The target was a NifU N-terminal domain-containing protein from Chloroflexota, part of the NIF system for FeS cluster assembly. The site lay mostly on its helices and partly on loops, with a mix of hydrophobic, polar and charged side chains.

Target sequence, possibly a single domain of the protein: MDRQTRIDFILDHYENPRHYGALPDATVTQQGVNPGCGDRVTIYLRVDGDERITAITFEGEGCTISQAGASIVAEMFTGKTLADVEGASAEFILEMFGREIAATRLKCATLGLNATKEAVSRLRITDC

Starting binder, a 123-residue nanobody (VHH): EVQLVESGGGVVQPGGSLRLSCAASGFSVGAADMYWYRQAAGIERELIASINIFGRIDYVDSVKGRFTISRDNSENTMYLQMNSLRAEDTGLYYCTAKRYRIEGRRIIIENYWGQGTLVTVSS

Structure prediction before any mutation:
Amino acid sequence: MDRQTRIDFILDHYENPRHYGALPDATVTQQGVNPGCGDRVTIYLRVDGDERITAITFEGEGCTISQAGASIVAEMFTGKTLADVEGASAEFILEMFGREIAATRLKCATLGLNATKEAVSRLRITDC
Amino acid sequence: EVQLVESGGGVVQPGGSLRLSCAASGFSVGAADMYWYRQAAGIERELIASINIFGRIDYVDSVKGRFTISRDNSENTMYLQMNSLRAEDTGLYYCTAKRYRIEGRRIIIENYWGQGTLVTVSS
């Protein structure tokens, strides 16, 4: 896949974010921020009794990479399990952005993923 | 060009072990859903093990505790370690992948199949 196709894909996710907006009946809400630069993402999860993510939405402000990364996370984790989130690495994000683009902005690219993993971690703690 | 090439099949006695390999080219095994199927004579293909794009591993009950799926991103290869083999494990073993690919503005899923590697468990 060429570099321009990846850039266009990223810009589309930035300009047309998937699953954008608050989720009123969210099971958990989690904000992630990048210190010192103002990037932020709030992840909303609705989880059913089988630990399946029935809805994932987000809101946020920040650079193109951070917002596109959150949009990709929302699209990819819909219908997946809490275990899928807990075990996830950034590898799929690096593949989607292209390693050249993602490596220089790793904190931005992974902000949404890390906020989602934190949201799941909080669900596990309250279950105790 | 995407390819999946299985290897490691052979003839083994009951109770023995084999390690199957699935070498991938044209995509990263760490960025795909990867699967092992098997097909015994006269039976439809059966999904036996998977590792998804996020790293979640699942097994069918008949192989749980005996088979272990793994992947090595540096070799771009998925493995299936098969221990305590039984006669009913005999069959043709296929590696498959669901590759997540960007096309225009969308993420699409493309399916790929290997050629299969034969495992025979006999006395």

Every structure and binding outcome here was computed, and none came from an assay. Numbering runs sequentially along each chain and follows no antibody scheme. Each variant was made from the best design so far and compared with it.

## Variant 1: F54V

F54V came out as a large predicted regression from the starting design. The binder's Phe54, in CDR2, had rested against the target's Met76, Phe77, Lys80, Asp84, Ala88 and Phe92. With valine there, the nanobody could not be placed reliably on the target. A short, branched side chain probably could not span the surface the ring had covered, and Phe54 stayed.

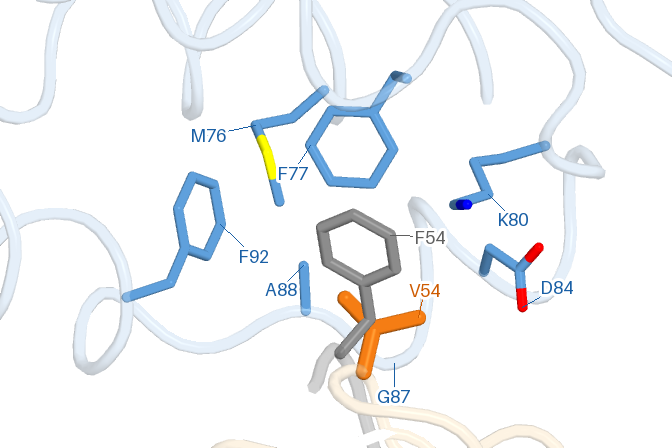
F54V with the old side chain in gray, the new one in orange, and target residues including Met76, Phe77 and Phe92 in blue. Only one of the repeated predictions is pictured each time, with dashes for its possible hydrogen bonds; only those that persist from model to model count as bonds in the text.

## Variant 2: A31K

The predicted effect of A31K on binding was negative. Ala31, in the binder's CDR1, had touched the target's Glu95, so lysine might seem a natural salt-bridge partner. No trustworthy bound arrangement emerged, however, which suggested that a long, charged side chain suited this spot poorly despite the nearby acid. The swap was dropped.

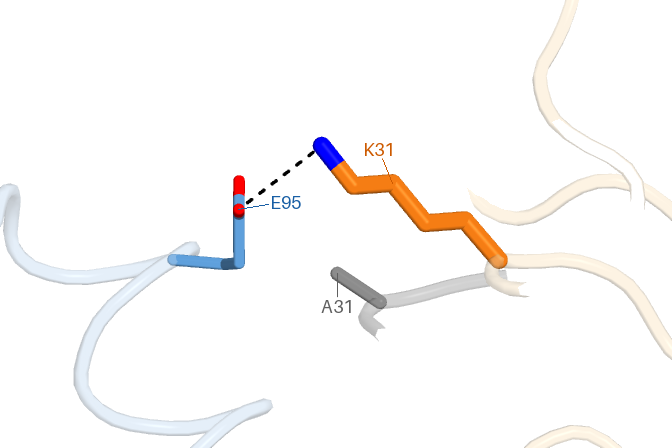
A31K beside the target's Glu95.

## Variant 3: R105G

Against the starting design, R105G was predicted to make a better binder. Arg105, in CDR3, had lain against the target's Asp12 and formed a salt bridge with it, while its backbone hydrogen-bonded to the target's Arg18. Glycine gave up Asp12, kept the Arg18 bond and added a backbone hydrogen bond to the target's His13. Elsewhere, the binder's Ala31 lost contact with Glu95.

Glycine's conformational freedom may have let the loop settle in a way worth more than the salt bridge. This became the best design so far.

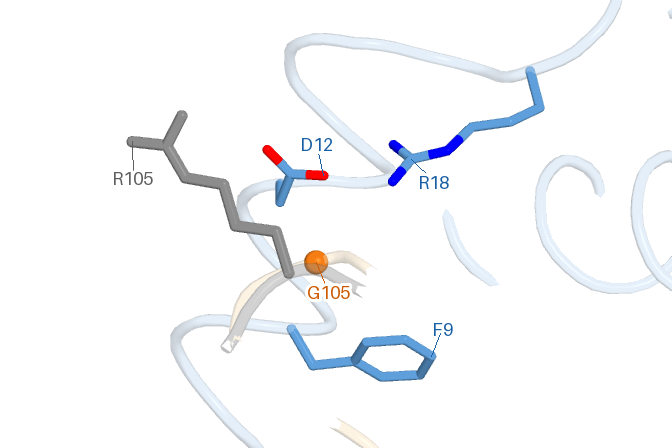
R105G with the target's Phe9, Asp12 and Arg18.

## Variant 4: G30A

So here was the deal with G30A: it was predicted to bind better. Gly30, in CDR1, had only grazed the target's Phe92 and Glu95. Alanine sat against Glu95, and the binder's neighbouring Ala31 regained its own contact there. The methyl group plausibly filled a small gap and steadied the loop. Ala30 was carried forward with Gly105.

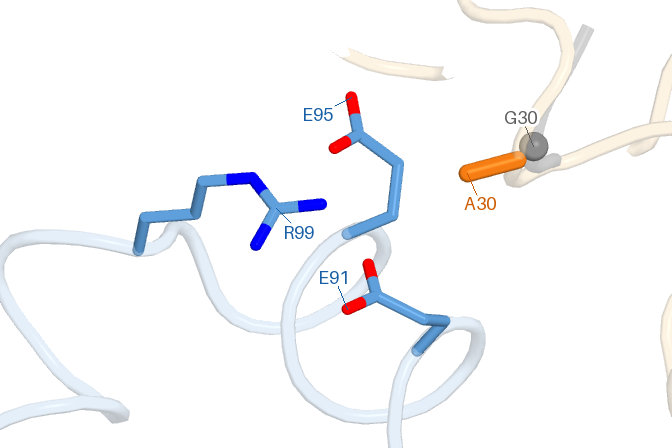
G30A near the target's Glu91, Glu95 and Arg99.

## Variant 5: N52F

When N52F was introduced, the computed verdict was severe impairment. The binder's Asn52, in CDR2, had hydrogen-bonded to the target's Asp84, and the variant yielded no dependable complex. A phenyl ring cannot make that bond and needs more room, so lost polarity, crowding or both could have been responsible. Asn52 stayed.

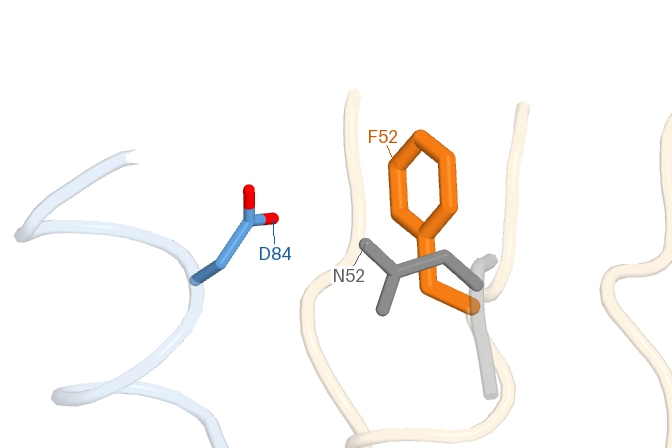
N52F beside the target's Asp84.

## Variant 6: R56E

R56E registered as a major predicted step back from the best design so far. Arg56, in CDR2, had hydrogen-bonded to the target's Thr81, leaned on Ala83 and Asp84, and formed a salt bridge with Asp84. The glutamate variant had no convincing binding mode. Repulsion between the new carboxylate and Asp84 was a likely reason, and the swap was discarded.

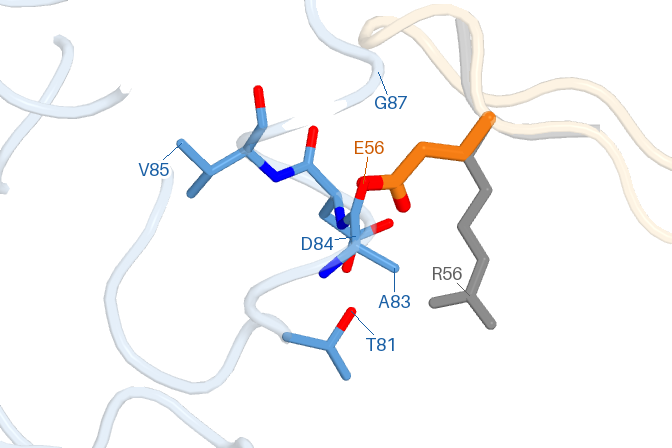
R56E laid onto the earlier design's pose, with target residues including Thr81, Ala83 and Asp84.

## Variant 7: F54L

The modelled effect of F54L on binding was strongly negative. Phe54 had still been covering the target patch around Met76, Phe77 and Phe92, and leucine left the binder's placement uncertain. Leucine is larger than valine and also hydrophobic, so greasiness alone seemed insufficient. The patch probably favored the broad, flat ring, which was retained.

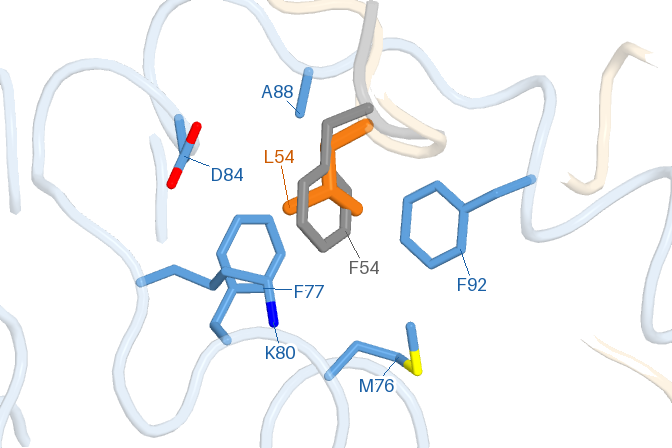
F54L among target residues including Met76, Phe77, Ala88 and Phe92.

## Variant 8: A30I

Compared with the best design so far, A30I was expected to leave a poorer binder. Ala30 had contacted the target's Glu95, whereas isoleucine met Glu91 instead, and the binder's Ser28 lost a hydrogen bond to Glu95. The branched side chain may have nudged CDR1 out of position where a methyl group had been enough. Ala30 stayed.

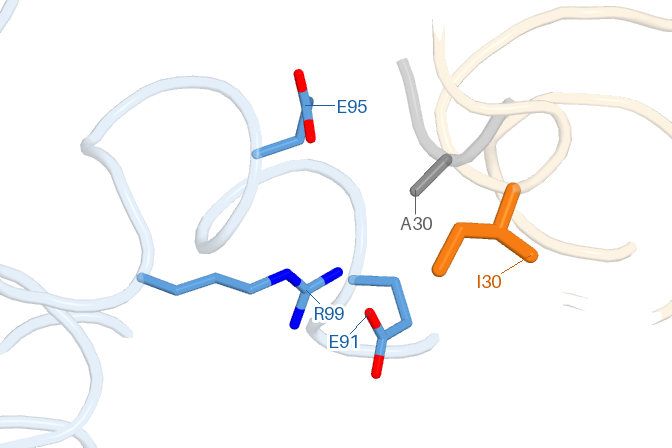
A30I with the target's Glu91, Glu95 and Arg99.

## Variant 9: G105N

The story with G105N was much weaker predicted binding. Asparagine touched the target's Asp12 but lost both of glycine's backbone hydrogen bonds, to His13 and Arg18. The binder's Ser28 also lost its bond to Glu95, and its Ile107 came away from the target's Met76. As with arginine, a side chain here seemed to hinder the backbone's fit, so glycine was kept.

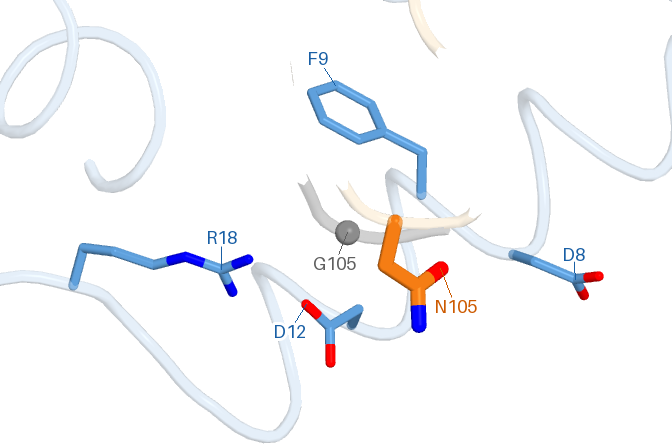
G105N near the target's Asp8, Phe9, Asp12 and Arg18.

## Variant 10: A31L

With A31L in place, the predicted verdict was a large improvement. Alanine had reached only the target's Glu95, while leucine also lay against Phe92 and Met96. Covering those hydrophobic side chains probably outweighed two losses elsewhere: the hydrogen bond from the binder's Ser28 to Glu95, and the contact of its Ile107 with Met96. Leu31 joined Ala30 and Gly105 in the best design so far.

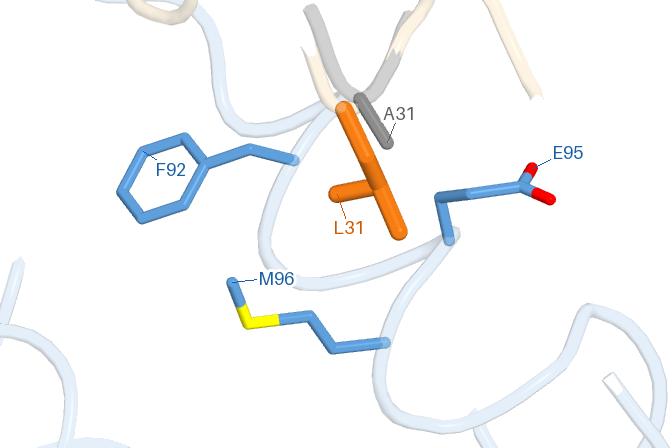
A31L with the target's Phe92, Glu95 and Met96.

## Variant 11: G105D

G105D went down as a steep predicted regression from the best design so far. Aspartate kept the backbone hydrogen bond to the target's Arg18 but lost the one to His13, and it pressed a negative charge against Asp12. The binder's Ile107 again left Met76. Repulsion probably contributed, although neutral asparagine had also fared badly, so charge was unlikely to be the whole explanation. Gly105 stayed.

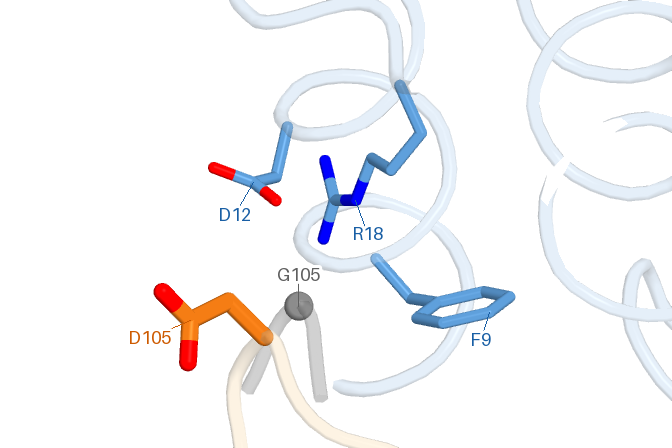
G105D beside the target's Phe9, Asp12 and Arg18.

## Variant 12: R56K

The computed effect of R56K on binding was roughly neutral. Lysine still rested on the target's Ala83 and Asp84, but without arginine's hydrogen bond to Thr81 or its salt bridge to Asp84. Taken with R56E, this suggested that a long, positive side chain mattered more than those particular bonds. With no clear gain, Arg56 was kept.

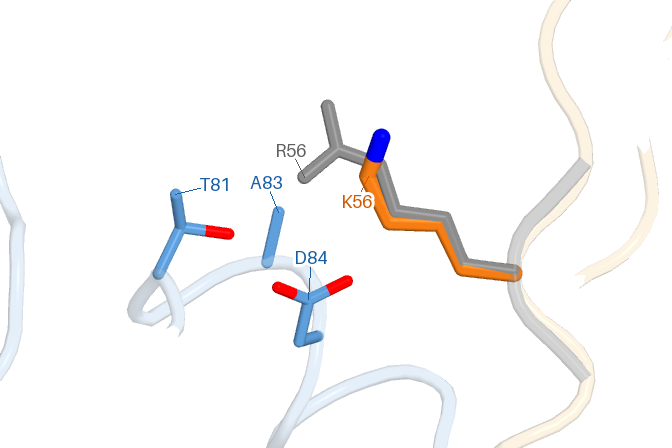
R56K with the target's Thr81, Ala83 and Asp84.

## Variant 13: R106H

Against the best design so far, R106H was predicted to leave binding essentially unchanged. Arg106, in CDR3, had only brushed the target's Phe9 and Arg18, and histidine just skimmed Phe9, so there was probably little to lose. The binder's Ile107 lost its Met76 contact here too, which argued against that loss explaining the setbacks at position 105. Arg106 stayed.

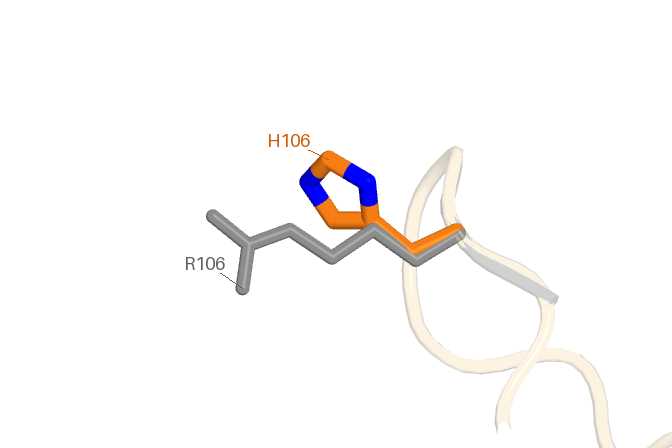
R106H, with no target residue close enough to be drawn.

## Variant 14: L31D

Here was the deal with L31D: it was modelled as binding far worse. Leu31 had covered the target's Phe92, Glu95 and Met96, and aspartate gave no credible docked structure. It presumably sacrificed the hydrophobic contact while bringing a like charge near Glu95. The swap was rejected.

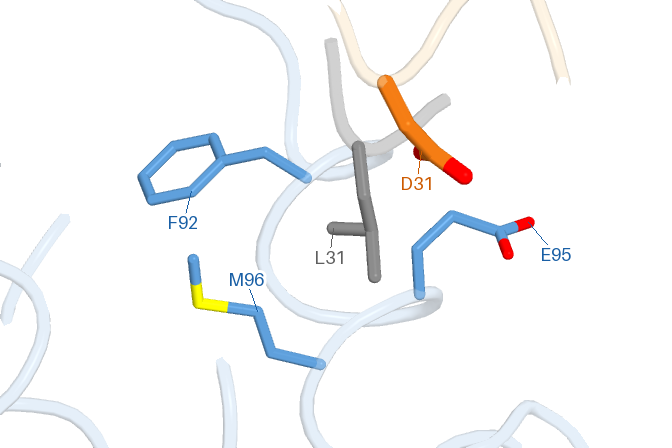
L31D near the target's Phe92, Glu95 and Met96.

## Variant 15: L31R

Once L31R was introduced, the predicted verdict was heavy impairment. Leucine's contacts with the target's Phe92, Glu95 and Met96 gave way to a complex too uncertain to interpret. Arginine could in principle pair with Glu95, but charges of both signs had now fared poorly here, pointing to hydrophobic packing as this position's job. Leu31 stayed.

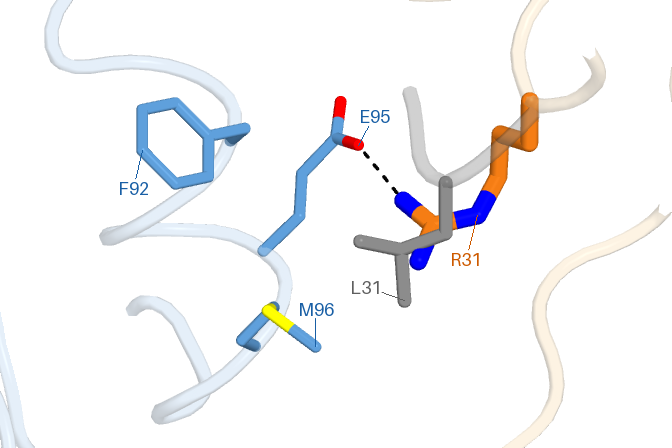
L31R beside the target's Phe92, Glu95 and Met96.

## What the predictions favored

The best design overall was variant 10, which carried G30A, A31L and R105G and was predicted to bind far better than the start, with a confidently modelled interface.

Final sequence: EVQLVESGGGVVQPGGSLRLSCAASGFSVALADMYWYRQAAGIERELIASINIFGRIDYVDSVKGRFTISRDNSENTMYLQMNSLRAEDTGLYYCTAKRYRIEGGRIIIENYWGQGTLVTVSS

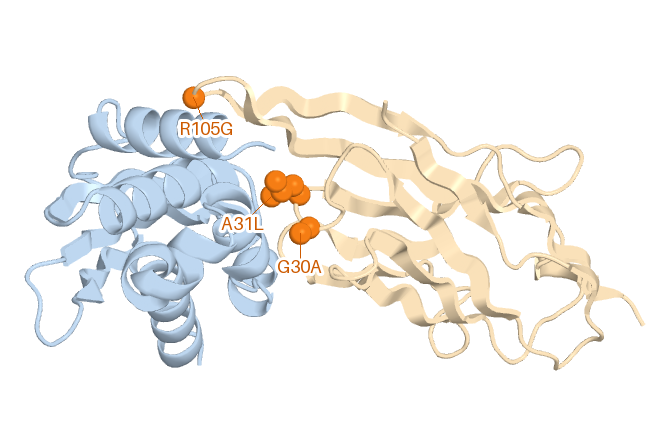
The whole final complex, with the target in pale blue, the binder in pale orange and the side chains that differ from the start as orange spheres.

The predictions favored a binder that covered the target's hydrophobic surface around Met76, Phe77, Phe92 and Met96, using an aromatic ring at binder position 54 and leucine at 31. The binder's Ile53, Tyr100, Ile102 and Ile107 added nonpolar contacts, with the last two reaching the target's Phe9, though none of the four was varied.

Around that core, the preferred binder had a hydrogen-bonding asparagine at 52 and either arginine or lysine at 56, both facing the target's Asp84. It had a small alanine at 30, and a glycine at 105 whose backbone could reach the target's His13 and Arg18. Binder position 106 accepted histidine about as well as arginine.

The things to avoid in the binder, going by these predictions, were smaller aliphatic residues at 54, charge of either sign at 31, a bulky ring at 52, an acid at 56 and a large branched residue at 30. At 105, every side chain tried did worse than none, even one that made a salt bridge.